The site on this ANTAR domain-containing protein from Streptomyces sp. SID14478 posed a mixed chemical problem. Aromatic and aliphatic side chains offered surface to bury, but they lay between a glutamate and a loop with exposed backbone, polar groups that are costly to cover without a partner.

Target sequence: MAALHAKAEELEKENLQLKSALVSHAVIDQALGVIIAAGHLSPAEAWDALREISMHTNIKVRLVAQSLVDWGSSGWLCAEIYTELERQLCGRRAFATGEAEGPP

Starting design, a 94-residue minibinder: QSAREMLKQTLKIFKAKENKKLSALSLRMMLFNLKAGAKRVVKEKGSEAAKKLIKKIDKQLRKLKDEKFDDKLRKELMKEYKKLLKELKKIVNN

The binder's first two helices met the target from the W76 loop, across Y82 and E86, to L89 and C90. All structures and binding outcomes here were computed, and none was measured.

## Mutant 1: K12I

Consider K12I, which was predicted to leave binding about the same. The binder's K12, in helix 1, only grazed target A79, and isoleucine made no lasting contact. Binder N33 also lost its hydrogen bond to the target's L77 backbone, at no apparent cost. The starting sequence remained the working design.

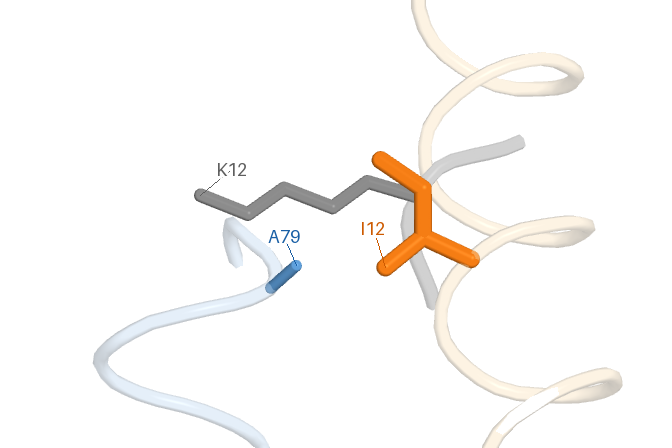
K12I near target A79, with the old side chain gray, the new one orange and target residues blue, as in all close-ups. Dashes in these pictures mark polar contacts in a single prediction; a bond that most other predictions lack is treated as absent in the text.

## Mutant 2: I13R/S23Q

I13R/S23Q came out far worse than the working design in predicted binding and had no reliable docking arrangement. Binder I13 had rested on target A79 and Y82, while loop residue S23 only brushed C90 and E101. Putting a charge into that hydrophobic contact was the likelier problem, though the edits were not separated.

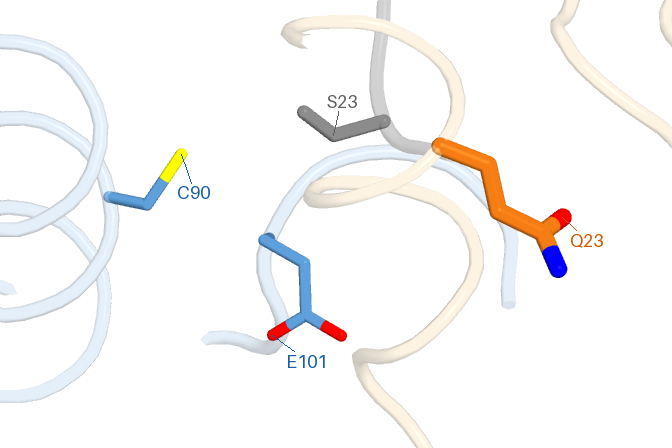
S23Q, overlaid on the earlier design's pose, with target C90 and E101.

## Mutant 3: L25E/M30F/A36G

With L25E/M30F/A36G applied, modelled binding fell sharply and the placement became uncertain. In binder helix 2, L25 had covered target L89 and C90, M30's backbone had hydrogen-bonded to Y82, and A36 had touched G75 and W76. A carboxylate against nonpolar surface, a bulky ring or a helix-loosening glycine could each have contributed.

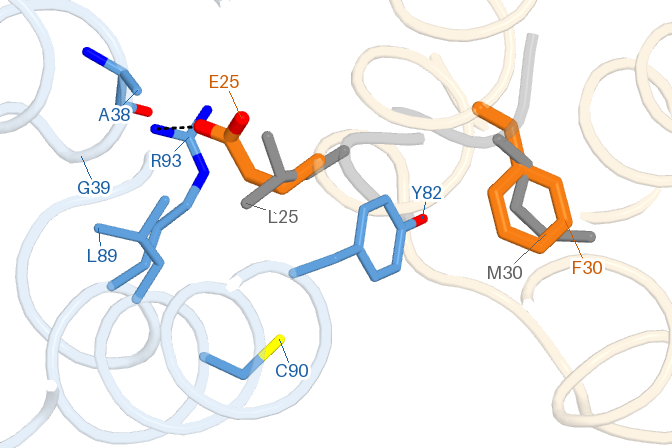
L25E/M30F with target A38, G39, Y82, L89, C90 and R93.

## Mutant 4: F32Y/R74I

Versus the working design, F32Y/R74I was probably the weaker binder, with no dependable pose. Binder F32, in helix 2, had scarcely reached target G75, and binder R74, in helix 4, had no stable contact. These contacts did not explain the loss.

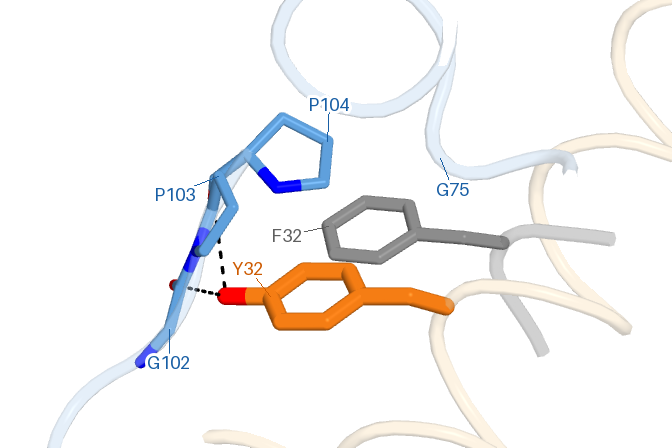
F32Y with target G75, G102, P103 and P104.

## Mutant 5: R28Q/N33L/D70E

R28Q/N33L/D70E was likely very detrimental to binding, and its position on the target was unresolved. Binder R28 had only skimmed target A38, and loop residue D70 had no regular partner. N33 had lain against target W76 and Y82 and hydrogen-bonded to the L77 backbone. Leucine's nonpolar side chain may have suited that backbone poorly, although it was never tested alone.

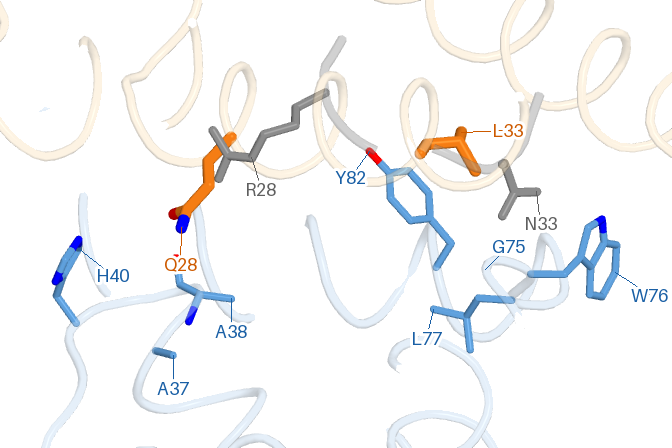
R28Q/N33L with target A37, A38, H40, G75, W76, L77 and Y82.

## Mutant 6: K17E/S23L/A36S

Consider K17E/S23L/A36S, which greatly worsened predicted binding and left no convincing complex. Binder K17, in helix 1, had formed a salt bridge with target E86, so glutamate plausibly turned attraction into repulsion. The mutant also enlarged the peripheral S23 and put a hydroxyl where A36 had met target G75 and W76, so blame could not be assigned.

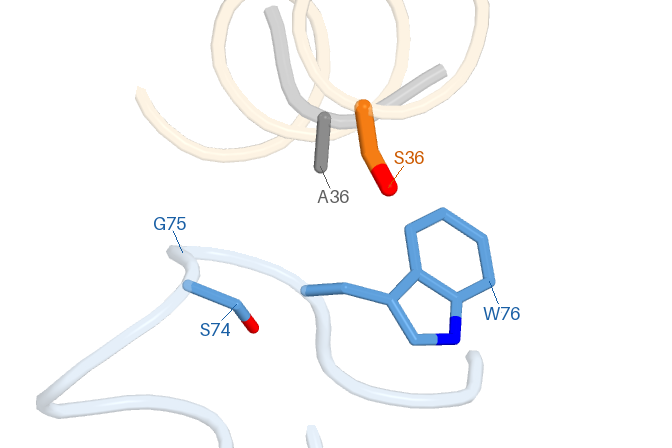
A36S, overlaid on the earlier design's pose, with target S74, G75 and W76.

## Mutant 7: Q1P

Q1P bound better than the working design in the prediction. The binder's N-terminal glutamine had hydrogen-bonded to target W76, whereas proline packed against it, a favorable pairing of a rigid aliphatic ring with an indole.

Other contacts shifted too. Binder Q9 gained a hydrogen bond to the target's L77 backbone, and F32 settled against W71 and G75. Binder I13 lost target A79, and N33 lost W76 and its L77 bond. This mutant became the working design.

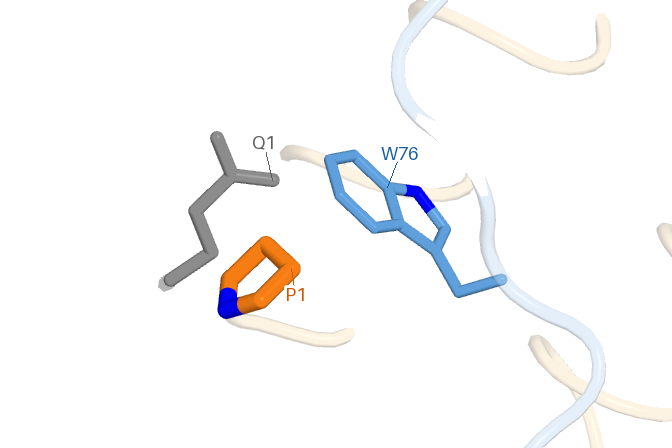
Q1P with target W76.

## Mutant 8: R4K/F32R

With R4K/F32R applied, binding was expected to be greatly enhanced. Binder position 4 made no steady contact with either side chain. F32 had packed on target W71 and G75; arginine kept the G75 contact and hydrogen-bonded to the backbone of W71 and G72. Carbonyls at a helix end are good acceptors for a guanidinium group, which suggests R32 drove the gain, although it was not isolated.

Binder I13 regained target A79, and N33 packed on W76 and Y82, while Q9 lost its L77 bond and A36 left G75. Both edits entered the working design.

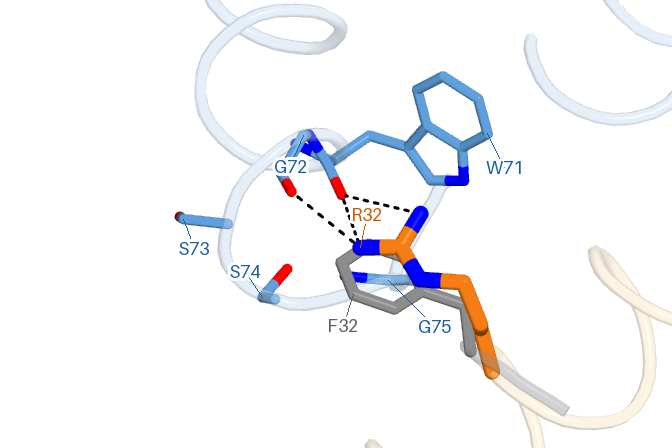
F32R with target W71, G72, S73, S74 and G75.

## Mutant 9: A16I/K17Y/S23P

Versus the working design, A16I/K17Y/S23P was probably the stronger binder. Binder position 16 went from no steady contact to a faint touch on target T83. Y17 traded lysine's salt bridge for a hydrogen bond to target E86 and packed on both Y82 and E86. Where S23 had grazed C90, proline lay against C90 and F95. Added packing at either position could have helped.

Binder K12 now packed on target A79 and S26 on E86, while N33 exchanged its W76 contact for a backbone-to-backbone hydrogen bond with G75. All three edits were carried forward.

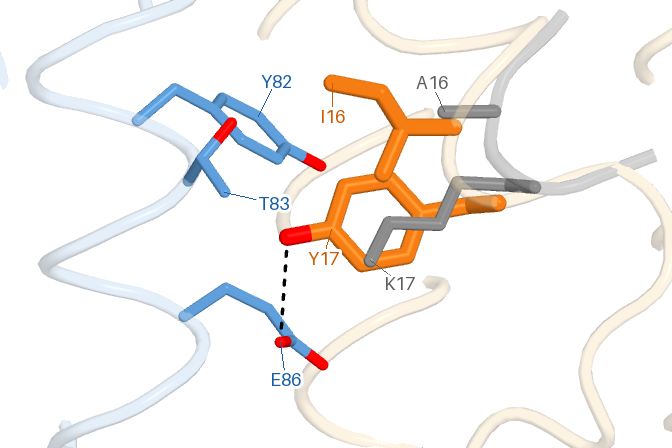
A16I/K17Y with target Y82, T83 and E86.

## Mutant 10: M6L/L25R

M6L/L25R was likely very damaging to binding and gave no trustworthy pose. Binder M6 had lain on target W76, and branched leucine may have followed the ring less well. L25R placed a charge against target L89 and C90, as L25E had, though both came with other edits.

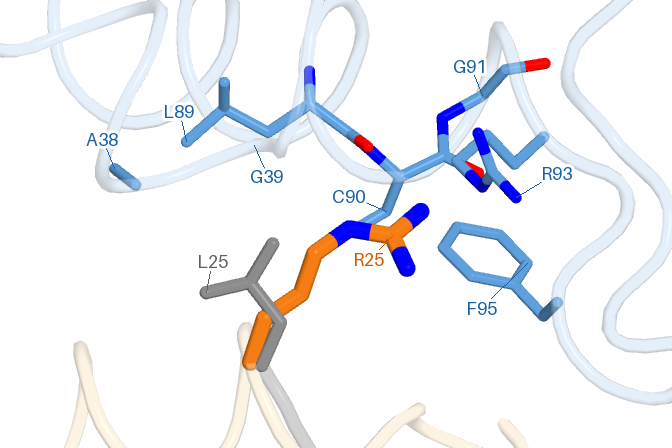
L25R, overlaid on the earlier design's pose, with target A38, G39, L89, C90, G91, R93 and F95.

## Mutant 11: Q9E/N33Q

Consider Q9E/N33Q, which left predicted binding essentially unchanged. Like Q9, binder E9 packed on target W76 and C78 and hydrogen-bonded to the A79 backbone. Q33 preserved the G75, L77 and Y82 interactions and added W76, while binder P23 lost target F95. Similar polar groups apparently did the same jobs, and the working design stayed as it was.

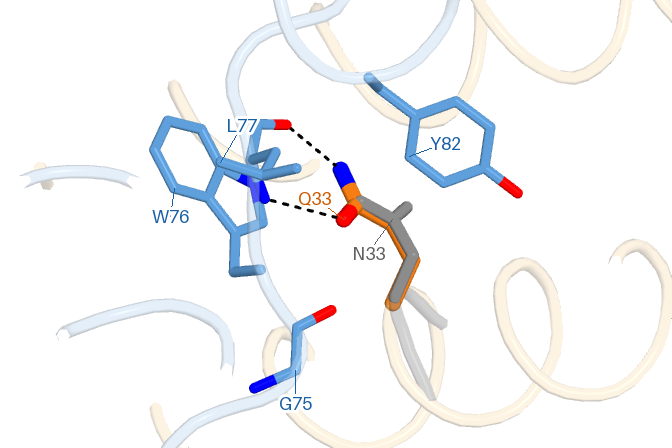
N33Q with target G75, W76, L77 and Y82.

## Mutant 12: P1V/Y17F/A36L

P1V/Y17F/A36L fell far below the working design in computed binding and could not be placed with confidence. Binder P1 and A36 had both touched target W76, and their replacements may have fitted it badly. Phenylalanine also lacked the hydroxyl with which Y17 could hydrogen-bond to target E86.

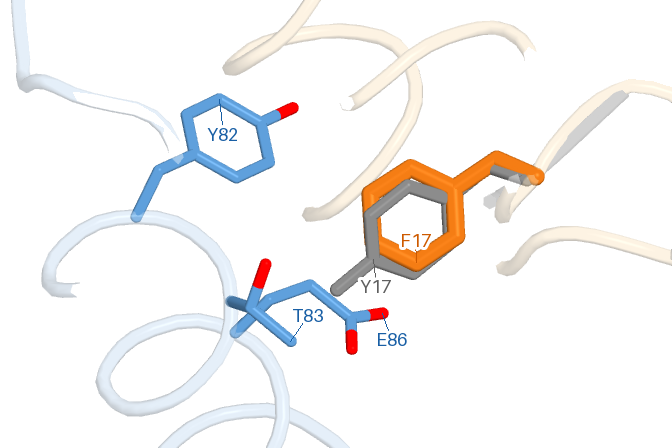
Y17F, overlaid on the earlier design's pose, with target Y82, T83 and E86.

## Mutant 13: Q9F/R32Y/N33Y

With Q9F/R32Y/N33Y applied, predicted binding was greatly reduced and the docking was uncertain. Each original binder residue had hydrogen-bonded to target backbone: Q9 to A79, R32 to W71 and G72, and N33 to G75 and L77. Bulky rings probably could not reproduce that network.

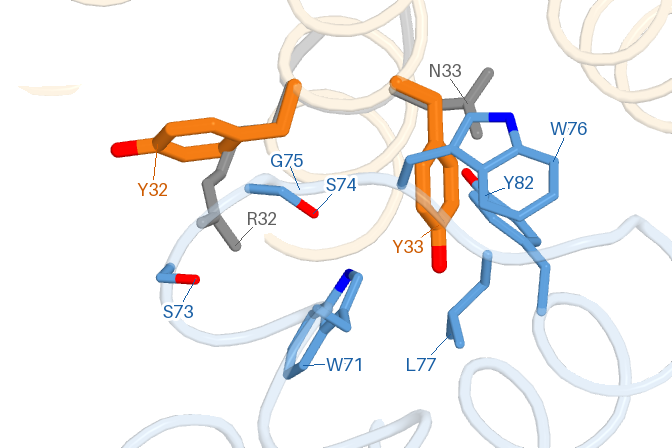
R32Y/N33Y, overlaid on the earlier design's pose, with target W71, S73, S74, G75, W76, L77 and Y82.

## Mutant 14: M6I/Y17W/M30R

Versus the working design, M6I/Y17W/M30R was probably a much weaker binder, with no settled pose. Isoleucine stiffened the side chain that had met target W76, tryptophan replaced the phenol paired with E86, and arginine added charge where binder M30's backbone had bonded to Y82. Any of these might have disturbed the fit.

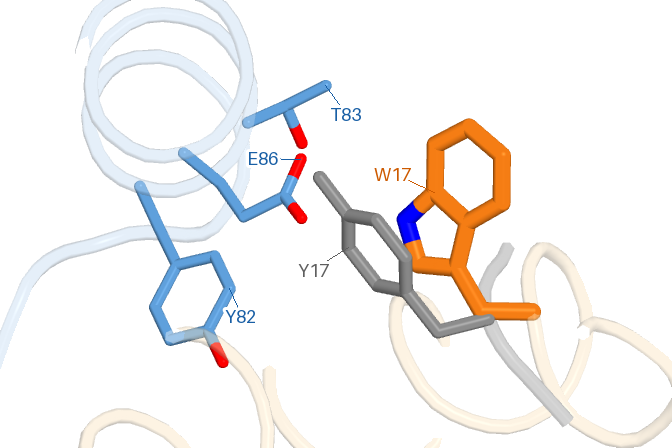
Y17W, overlaid on the earlier design's pose, with target Y82, T83 and E86.

## Mutant 15: P1E/Q9R

P1E/Q9R was likely very harmful to binding, and no reliable complex emerged. Glutamate replaced the binder's proline ring on target W76. At binder position 9, glutamine and glutamate could both accept a hydrogen bond from the target's A79 backbone, whereas arginine's side chain is a donor, a possible mismatch.

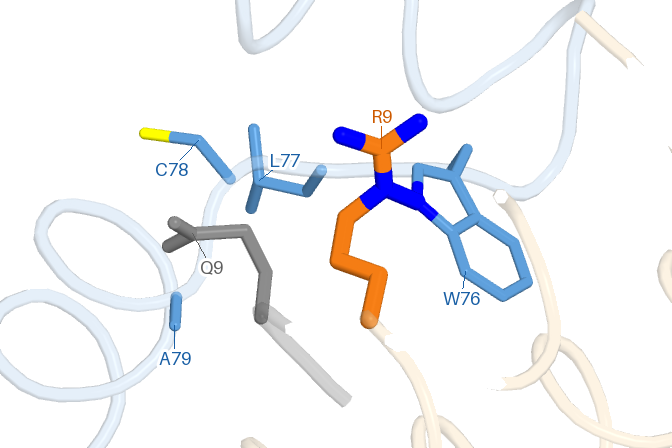
Q9R with target W76, L77, C78 and A79.

## Mutant 16: P1Q/P23S/S26T

Consider P1Q/P23S/S26T, which greatly weakened predicted binding. Binder Q1 both packed on and hydrogen-bonded to target W76, T26 kept serine's interactions with E86, and N33 regained W76. S23, however, met target A100 instead of C90 and F95. Losing that packing and the rigidity of both prolines may have mattered, but the contacts only partly explained so large a drop.

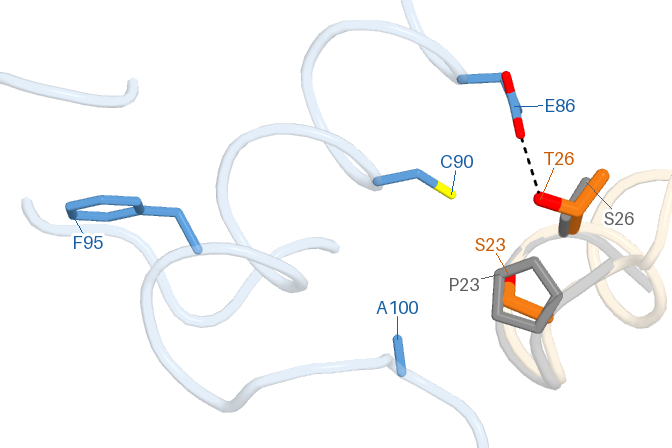
P23S/S26T with target E86, C90, F95 and A100.

## What the target wants

The best design was mutant 9, carrying Q1P/R4K/A16I/K17Y/S23P/F32R. It had a confidently modelled interface and was predicted to bind far better than the start.

Final sequence: PSAKEMLKQTLKIFKIYENKKLPALSLRMMLRNLKAGAKRVVKEKGSEAAKKLIKKIDKQLRKLKDEKFDDKLRKELMKEYKKLLKELKKIVNN

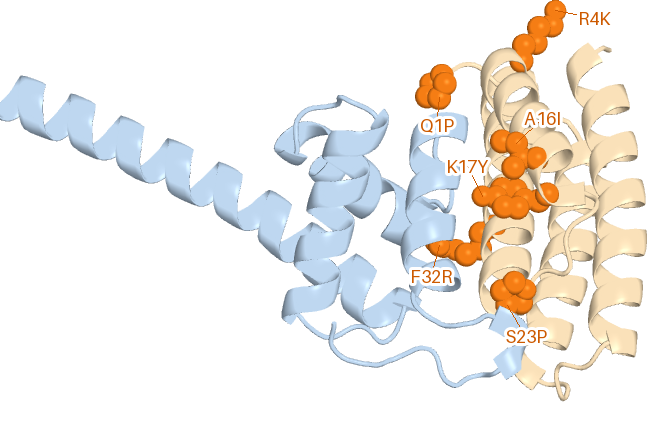
The final complex, with the target pale blue, the binder pale orange and side chains that differ from the start as orange spheres.

The predictions favored nonpolar cover for the target's hydrophobic surface: binder P1, M6 and A36 on W76, I13 on A79 and Y82, and P23 and L25 around L89, C90 and F95. Binder M29, never varied, spanned target W71, Y82, L85 and E86.

They also favored polar partners for exposed target backbone: arginine at binder position 32, glutamine or glutamate at 9, and asparagine or glutamine at 33. Target E86 was best served by binder Y17 and S26, with no salt bridge required.

The predictions argued against charges at binder positions 13 and 25, acid at 17, aromatic rings in place of the backbone-binding residues, and replacing the prolines or A36. These warnings came from combined edits, so each remains an inference; Q1P was the only gain shown in isolation.